# Tuning an antibody against a Bacillales carrier domain

The target is a carrier domain-containing protein from Bacillales, and the sequence used here may be a single domain of it. The antibody Fv sits across helices and adjoining loop residues, where hydrophobic and charged side chains mingle.

Target sequence: METTIAVKERLIEEKLIGFWNEILEQETIDTDSNFFDLGGNSLLAMQFIQMVKNNLGVRLPIKVMFEQSTIKELSVLIKQLDDMQKLS

Starting antibody: VH: EVQLVQSGAEVKKPGESLKISCKGSGYTFTDHDIGWVRQMPGKGLEWMGDIWPIVSLTTYSEKFKVQVTISADKSISTAYLQWSSLKASDTAMYYCARQERDDDTGFYTGFGYWGQGTLVTVSS VL: DIVMTQTPLSLSVTPGQPASISCRSSQSLLLPNGDSILHWYLQKPGQSPQLLIYKASSRASGVPDRFSGSGSGTDFTLKISRVEAEDVGVYYCSQSFAYPITFGQGTKVEIK

Backbone model:
């Protein structure tokens, strides 16, 4: 049985894949691939941050795209932030 | 009412370790990065790095990356700047400052609040 | 690294007269939404820096309207419409468009 935490992380991952498909114009995203290696840049990172805020309610500083630049890393971070916001 | 209060002045010898602190109050500490800015005597401002305390995500200036450690303890709303081995060239004023952020873009919009500074003097 | 170049590096002003400080970045700081990620600080003698202007033209809370910022992309100006004695200190521009965050060299403003 998958834990509720693991389910939430996977659902966030699926959302992020969708965002990257749209902004990078790629159909298949390897969740271990670096955003910038896939053709991302600062403009596209800004668009992604807006999508995360508007769709997931999580507010990310731009540095995240330089330090946590894969779908897998971002999903874990966003899950952590969402959990911490509920505790505040 | 946002305040950043730094630890007091330090007089140290080369080779000694040091950890200085910056305590934030009047806001949700984890919502904002804390940056560290060095000002050498009679000189301008140099960004050293910042930390986003909610997950301890740090970004360093390459100049300072191997010289200092930036950390935070969010349970007491405090950020730290730390040297394992001080040099005479580390003599400076060190400020902590709270980053403002445009949440729509993720870009930082300046250091809106500053600590009072910690003077570190390193001499033989 | 984005280099921030301020001119002049020193400025003497008669009280009540205007002052103008220029800042030039080595790369564009312009976002597609029209924002330029350029900020101005004042460090008064013996004090910590304080934010005056963010995103080129927005005044920080509590900053008098005699301070104004303008410019976009690479060329920016801070203006003080009527300099007062309390405005003395060193003015810095800074960009947070890209890492590392960088500051200009500073412009020392004095009353003559």
């Amino acid at each position: 049985m998958e834990t509720t935490i693991a389910v939430k992380e996977r659902l966030i991952e699926e959302k992020l894949i969708g965002f990257w498909n749209e902004i990078l114009e790629q159909e298949t995203i390897d969740t271990d691939s670096n955003f910038f290696d896939l053709g991302g840049n600062s403009l596209l990172a800004m668009q992604f941050i807006q999508m995360v805020k508007n769709n997931l309610g999580v507010r990310l500083p731009i540095k995240v795209m330089f330090e946590q630049s894969t779908i897998k890393e971002l999903s874990v971070l966003i899950k952590q932030l969402d959990d911490m916001q509920k505790l505040s | 009412e946002v305040q950043l209060v730094q630890s007091g002045a330090e007089v140290k010898k080369p080779g000694e370790s040091l950890k200085i602190s910056c305590k934030g109050s009047g806001y949700t500490f984890t919502d904002h990065d804390i940056g560290w800015v060095r000002q050498m005597p009679g000189k301008g401002l140099e960004w050293m790095g910042d930390i986003w305390p909610i997950v301890s995500l740090t970004t360093y200036s390459e100049k300072f990356k191997v010289q200092v450690t930036i950390s935070a303890d969010k349970s007491i709303s405090t950020a730290y700047l730390q040297w394992s081995s001080l040099k005479a060239s580390d003599t400076a004023m060190y400020y902590c400052a709270r980053q403002e952020r445009d949440d729509d873009t993720g870009f930082y919009t300046g250091f809106g609040y500053w600590g009072q500074g910690t003077l570190v003097t390193v001499s033989s | 690294d984005i280099v921030m170049t301020q001119t002049p590096l020193s400025l003497s002003v008669t009280p009540g007269q205007p002052a103008s400080i220029s800042c030039r970045s080595s790369q564009s700081l312009l976002l597609p939404n029209g924002d330029s990620i350029l900020h101005w600080y004042l460090q008064k003698p013996g004090q910590s820096p304080q934010l005056l202007i963010y995103k080129a033209s927005s005044r920080a809370s509590g900053v008098p309207d005699r301070f104004s910022g303008s410019g976009s992309g690479t060329d920016f100006t801070l203006k003080i419409s009527r300099v007062e004695a309390e405005d003395v200190g060193v003015y810095y521009c800074s960009q947070s468009f890209a890492y590392p965050i960088t500051f200009g060299q500073g412009t020392k403003v004095e009353i003559k």

Antibody residues are marked heavy or light and numbered sequentially along each chain. All structures and binding outcomes here are computed, and none has been measured.

## 1. Heavy Ile54 to lysine

Q: What happens with lysine in place of heavy Ile54, in CDR-H2?

A: The mutant comes out ahead in the prediction and becomes the baseline. Like isoleucine, lysine lies against target Leu81 and Met84, plausibly using its hydrocarbon stem while its charged tip reaches water. Elsewhere, heavy Tyr108 gains contact with target Ile62, light Phe97 takes over from light Pro32 at target Leu43, and heavy Thr59 trades its hydrogen bond to target Lys63 for packing against Glu67. The gain may therefore be partly indirect.

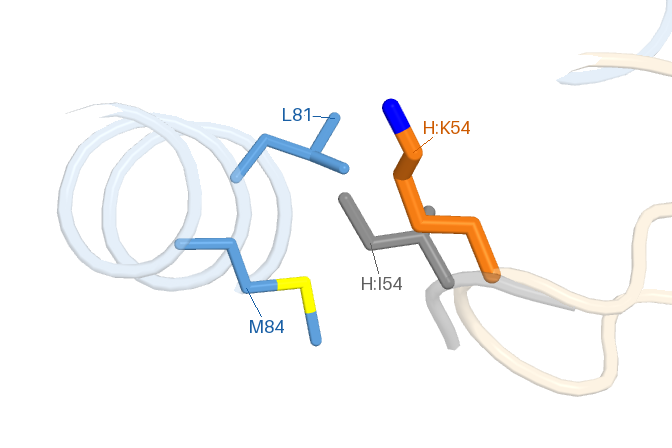
Lysine (orange) in place of heavy Ile54 (gray), with target Leu81 and Met84 (blue). Each close-up shows one of several predicted models, with close polar atoms joined by dashes; a bond that most other predictions lack is treated as absent in the text.

## 2. Heavy Thr59 to arginine

Q: How does arginine fare in place of heavy Thr59, also in CDR-H2?

A: It is predicted to be neutral, so the baseline stands. Threonine hydrogen-bonds to target Glu67, whereas arginine forms a salt bridge with it and reaches target Phe66. Heavy Asp50 meanwhile loses its backbone hydrogen bond to target Lys63, and the gains and losses may cancel.

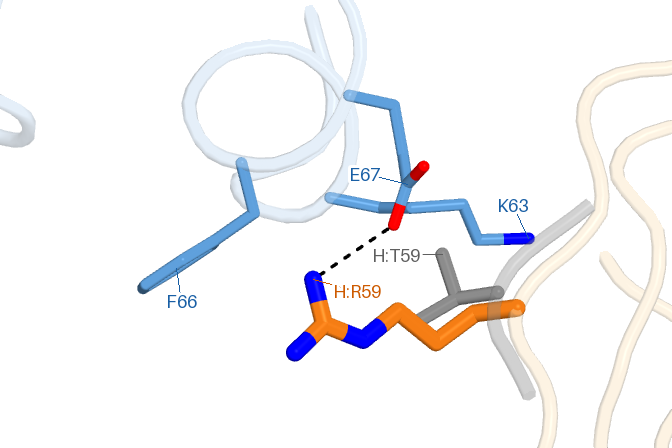
Arginine in place of heavy Thr59, with target Lys63, Phe66 and Glu67.

## 3. Heavy Lys54 to histidine

Q: What about histidine in place of heavy Lys54?

A: This mutant scores far below the baseline and is dropped. The model cannot place it reliably, so its contacts are unknown. A rigid, polar ring may fit target Leu81 and Met84 less well than the aliphatic carbons of lysine or isoleucine.

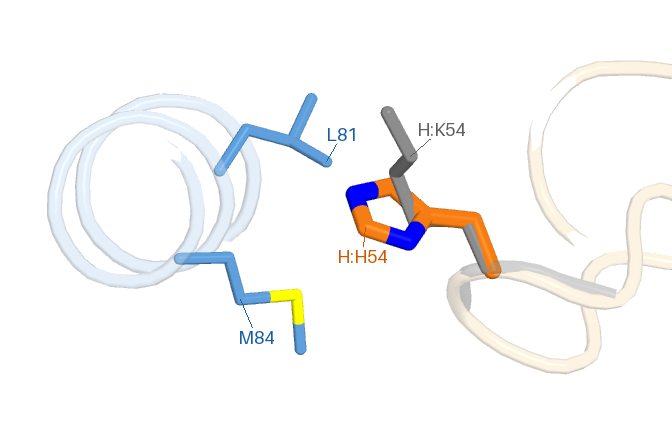
Histidine in place of heavy Lys54, with target Leu81 and Met84.

## 4. Heavy Asp50 to glycine

Q: What follows from glycine in place of heavy Asp50, in CDR-H2?

A: The antibody is less likely to bind, by the model, and aspartate stays. Aspartate holds target Lys63 through a salt bridge and a backbone hydrogen bond. The mutant's position on the target is uncertain, but glycine has no charge to offer the lysine, which probably accounts for the setback.

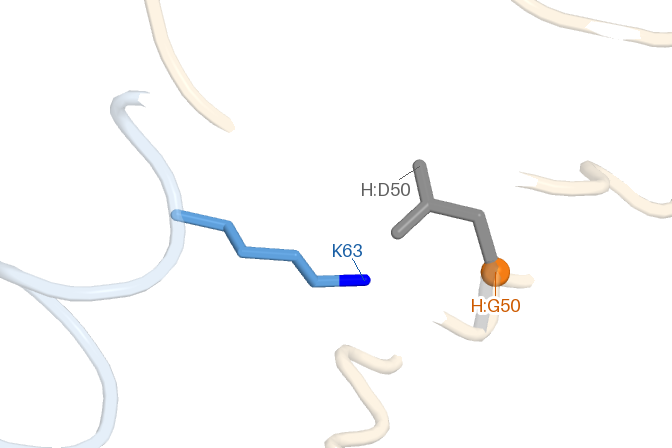
Glycine in place of heavy Asp50, overlaid on the earlier pose, with target Lys63.

## 5. Heavy Trp52 to tyrosine

Q: How does tyrosine in place of heavy Trp52, in CDR-H2, compare?

A: It scores about level with the baseline and is not adopted. Tryptophan covers target Pro61, Val64 and Leu81, while the smaller ring keeps only Pro61. Heavy Val55 picks up target Gln80 and Leu81, perhaps making up the difference, and light Pro32 replaces light Phe97 against target Leu43.

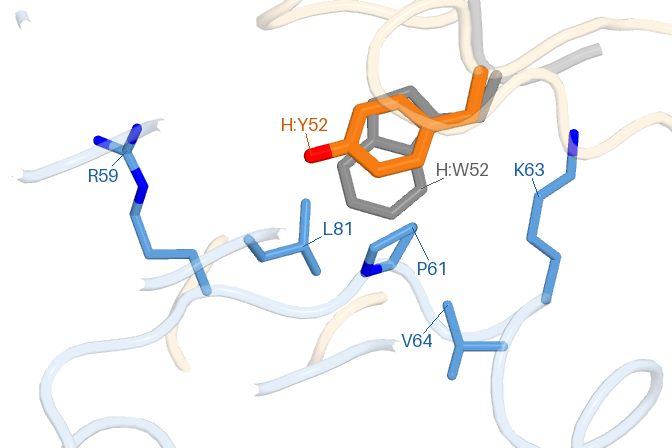
Tyrosine in place of heavy Trp52, with target Pro61, Val64 and Leu81.

## 6. Heavy Asp104 to lysine

Q: What does reversing a charge in CDR-H3 do, with lysine in place of heavy Asp104?

A: The prediction hardly moves, and the baseline is retained. Aspartate makes a salt bridge to target Lys53 and a backbone hydrogen bond to target Gln50. Lysine finds no lasting partner, and the antibody sits differently. These contacts do not explain the tie.

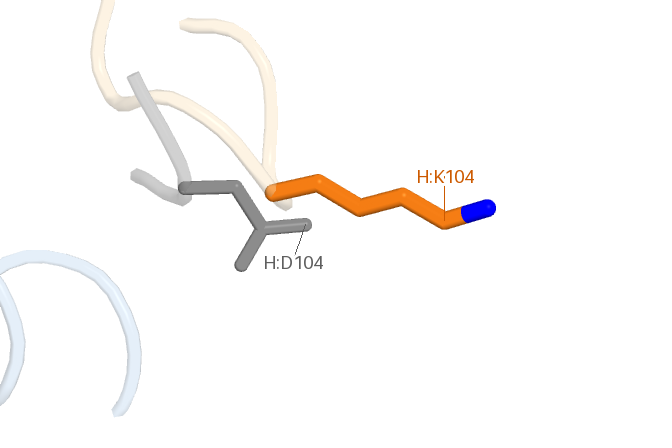
Lysine in place of heavy Asp104, with the old antibody overlaid on the new pose and no target residue near enough to draw.

## 7. Heavy Trp52 to aspartate, heavy Arg101 to tryptophan

Q: What comes of aspartate in place of heavy Trp52, together with tryptophan in place of heavy Arg101 in CDR-H3?

A: The pair is predicted to be strongly deleterious, and neither is kept. Both original residues rest against target Pro61, and no dependable complex emerges for the mutant. A small acid seems ill suited to the hydrophobic patch under heavy Trp52, though either substitution could be responsible.

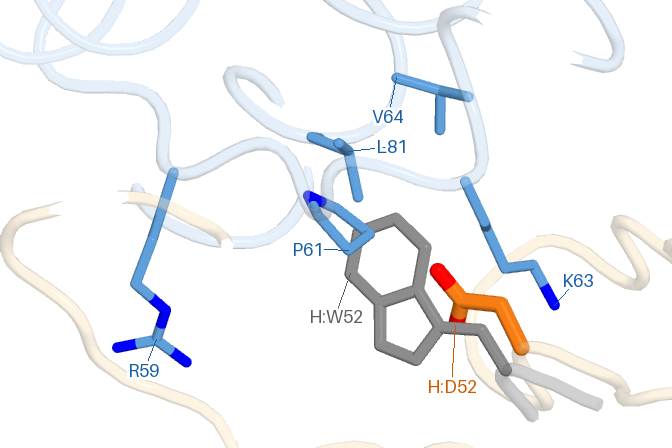
Aspartate in place of heavy Trp52, with target Pro61, Val64 and Leu81.

## 8. Heavy Thr59 to serine

Q: Where does serine in place of heavy Thr59 land?

A: It scores far above the baseline and takes its place. Serine keeps threonine's hydrogen bond and packing with target Glu67 and adds a hydrogen bond to target Lys63, while heavy Asp50 and Leu57 lose their backbone hydrogen bonds to that lysine. Shedding a methyl group may free the hydroxyl to serve both partners, although the contacts alone hardly explain so large a gain.

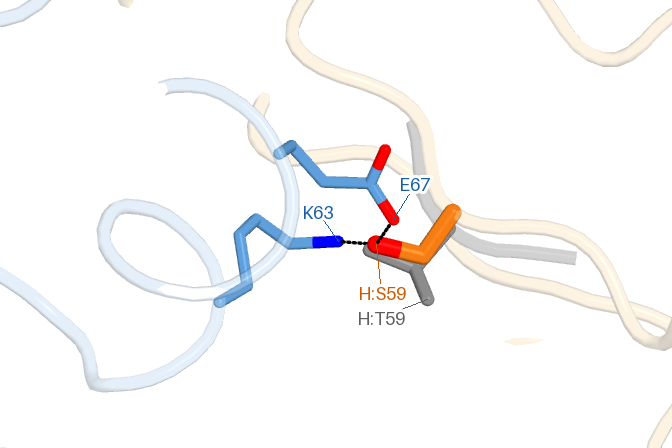
Serine in place of heavy Thr59, with target Lys63 and Glu67.

## 9. Heavy Trp52 to valine

Q: What is the effect of valine in place of heavy Trp52?

A: The mutant falls far behind in the prediction, so tryptophan remains. In this baseline its ring spans target Pro61, Lys63, Val64 and Leu81, but with valine the model finds no convincing arrangement. Valine is hydrophobic yet probably too short to cover that surface.

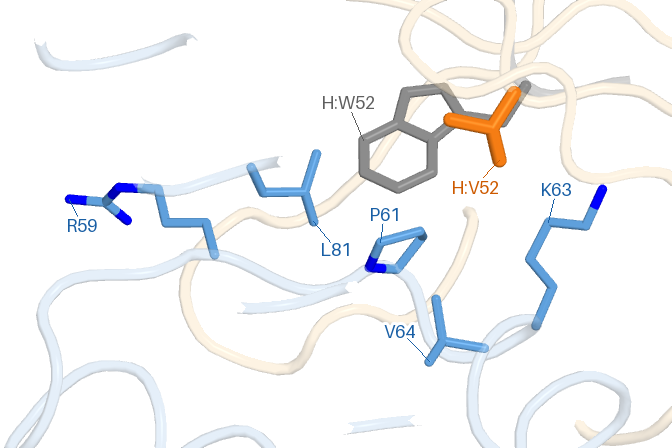
Valine in place of heavy Trp52, with target Pro61, Lys63, Val64 and Leu81.

## 10. Heavy Asp103 to glycine

Q: How does CDR-H3 respond to glycine in place of heavy Asp103?

A: By the model, binding becomes much less likely, and the substitution is set aside. Aspartate lies against target Arg59. The mutant adopts another pose, in which glycine only grazes target Asp83, Met84 and Leu87. Removing an acid beside the arginine, or loosening the loop, may undermine the original arrangement.

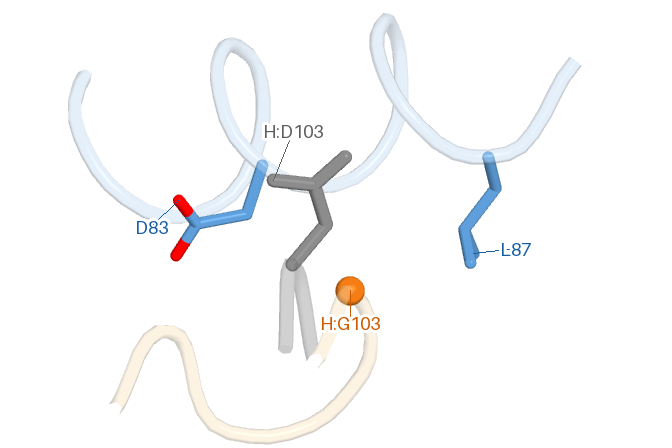
Glycine in place of heavy Asp103, with the old antibody overlaid on the new pose near target Asp83 and Leu87.

## 11. Heavy Trp52 to arginine

Q: And arginine in place of heavy Trp52?

A: It scores far below the baseline, which is unchanged. The mutant cannot be positioned with confidence. Arginine is large, but it lacks an aromatic ring for target Pro61, Val64 and Leu81, and its positive charge may be unwelcome beside target Lys63.

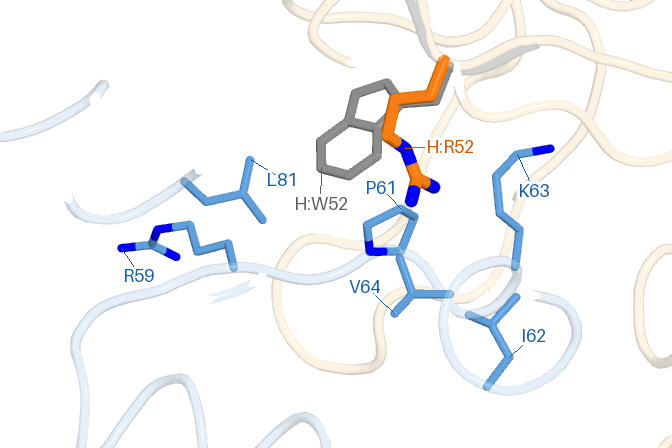
Arginine in place of heavy Trp52, overlaid on the earlier pose, with target Pro61, Lys63, Val64 and Leu81.

## 12. Heavy Asp104 to glutamate, light Leu31 to asparagine

Q: What happens with glutamate in place of heavy Asp104 and asparagine in place of light Leu31, in CDR-L1?

A: Together they are predicted to be deleterious and are not carried forward. Glutamate keeps the salt bridge to target Lys53 and adds another to Arg59, while asparagine, like leucine, touches target Met46. A polar amide may suit methionine poorly, or the longer acid may cost more to hold still, but the effects cannot be separated.

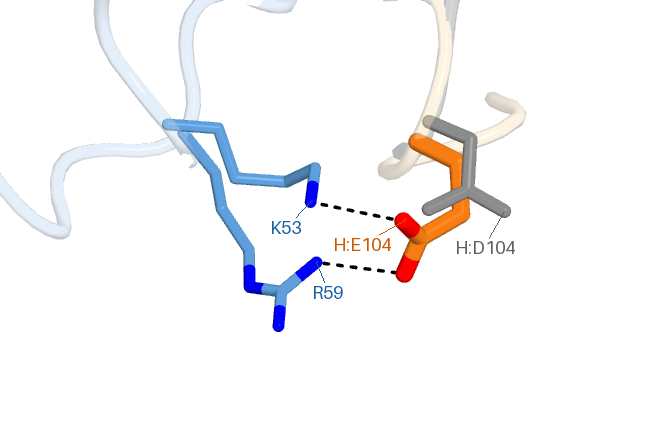
Glutamate in place of heavy Asp104, with target Lys53 and Arg59.

## 13. Heavy Thr58 to isoleucine, light Ala98 to threonine

Q: What about isoleucine in place of heavy Thr58, in CDR-H2, with threonine in place of light Ala98, in CDR-L3?

A: This mutant is more likely to bind, by the model, and both substitutions enter the baseline. Heavy position 58 only brushes target Lys63 and Glu67, before and after. Light Thr98 lightly meets target Ser42 and Phe66, where alanine has no consistent contact, and heavy Asp50 regains its backbone hydrogen bond to target Lys63. Subtle loop adjustment may be at work, though neither substitution can be credited alone.

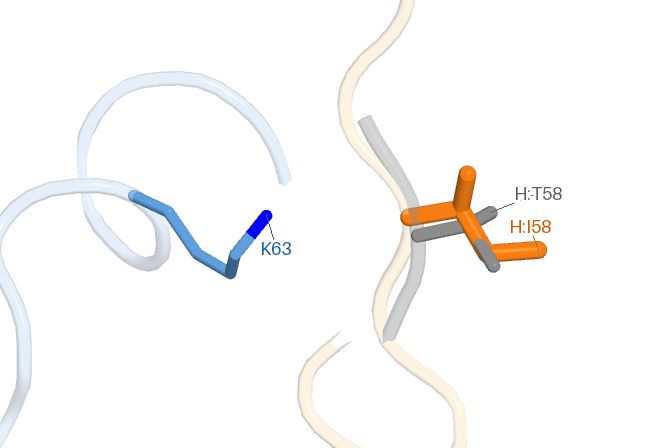
Isoleucine in place of heavy Thr58, with target Lys63.

## 14. Heavy Asp33 to lysine, heavy Leu57 to phenylalanine

Q: How do lysine in place of heavy Asp33, in CDR-H1, and phenylalanine in place of heavy Leu57, in CDR-H2, fare together?

A: They come out far behind in the prediction and are discarded. Aspartate forms a salt bridge with target Lys63, and leucine nestles among target Lys63, Val64, Glu67 and Gln68. Charge repulsion and crowding by the ring are both plausible, but there is no trustworthy mutant structure to distinguish them.

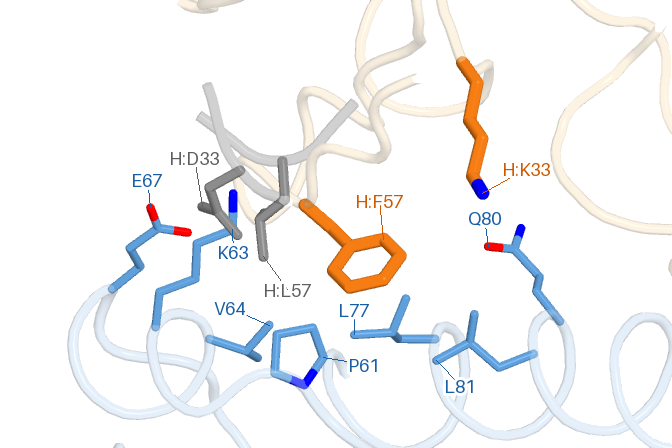
Phenylalanine in place of heavy Leu57 and lysine in place of heavy Asp33, with target residues including Lys63, Val64 and Glu67.

## 15. Heavy Ser59 to tyrosine, light Leu31 to methionine

Q: What results from tyrosine in place of heavy Ser59 and methionine in place of light Leu31?

A: The combination scores far below the baseline and is left out. Tyrosine leans on target Phe66 and Glu67 but gives up serine's hydrogen bonds to Lys63 and Glu67. Methionine merely skims target Leu43 and Met46, whereas leucine sits against Met46. Either loss could contribute.

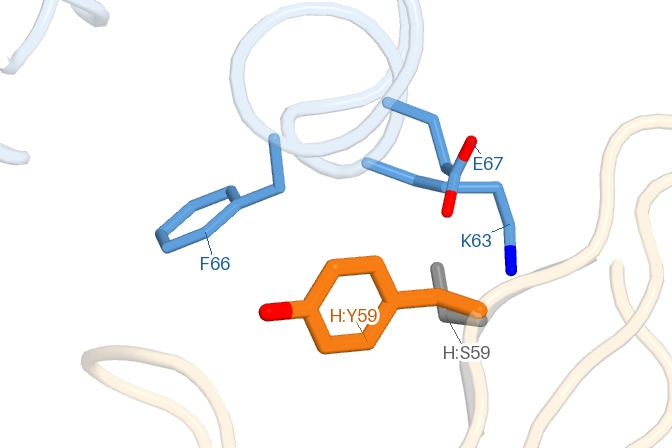
Tyrosine in place of heavy Ser59, with target Lys63, Phe66 and Glu67.

## 16. Heavy Ile58 to valine

Q: How does valine in place of heavy Ile58 compare?

A: It is predicted to be neutral, and isoleucine stays. Both make only glancing contact with target Lys63 and Glu67, which may be why one carbon matters little. Light Tyr99 loses its hydrogen bond to target Lys63 without evident cost.

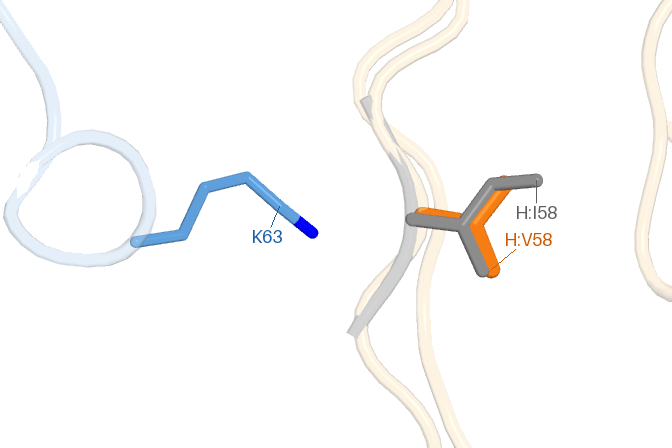
Valine in place of heavy Ile58, with target Lys63.

## The resulting antibody

The best design overall is mutant 13, which carries heavy Lys54, Ile58 and Ser59 and light Thr98. It comes out far ahead of the start in the prediction, and its interface is modelled with moderate confidence.

Final sequence: VH: EVQLVQSGAEVKKPGESLKISCKGSGYTFTDHDIGWVRQMPGKGLEWMGDIWPKVSLISYSEKFKVQVTISADKSISTAYLQWSSLKASDTAMYYCARQERDDDTGFYTGFGYWGQGTLVTVSS VL: DIVMTQTPLSLSVTPGQPASISCRSSQSLLLPNGDSILHWYLQKPGQSPQLLIYKASSRASGVPDRFSGSGSGTDFTLKISRVEAEDVGVYYCSQSFTYPITFGQGTKVEIK

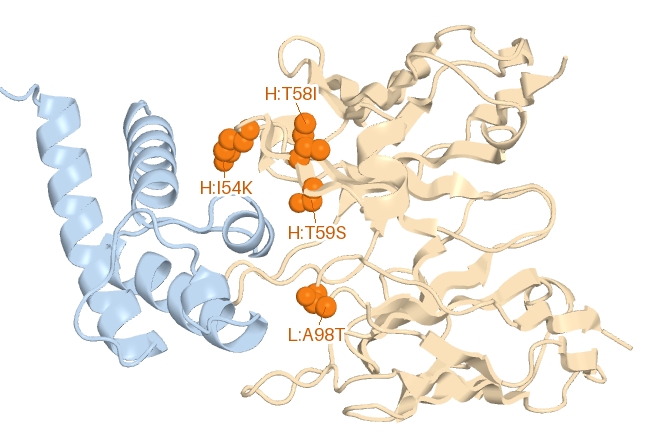
The final complex, with the target pale blue, the antibody pale orange and side chains that differ from the start as orange spheres.

## What this target wants

The predictions favor surrounding target Lys63 with acidic and small polar side chains: aspartates at heavy 33 and 50, and serine at heavy 59, which also reaches target Glu67. They favor an aromatic ring at heavy 52 over target Pro61, either tryptophan or tyrosine, and lysine at heavy 54 along target Leu81 and Met84.

In CDR-H3, heavy Asp103 is worth keeping beside target Arg59, while the need for an acid at heavy 104 is less clear. The backbone hydrogen bond from heavy Gly106 to target Ile62 and the packing of heavy Phe107 against target Met46 appear in both the starting and final designs, but are untested. Leucine at light 31, and isoleucine or valine at heavy 58 alongside light Thr98, owe their support to paired substitutions.

The predictions argue against valine or arginine at heavy 52, histidine at heavy 54, and glycine at heavy 50 or 103. With less certainty, they also disfavor aspartate at heavy 52, lysine at heavy 33 and tyrosine at heavy 59. An added salt bridge is no promise of progress on this target, since neither mutant that gains one scores above its baseline.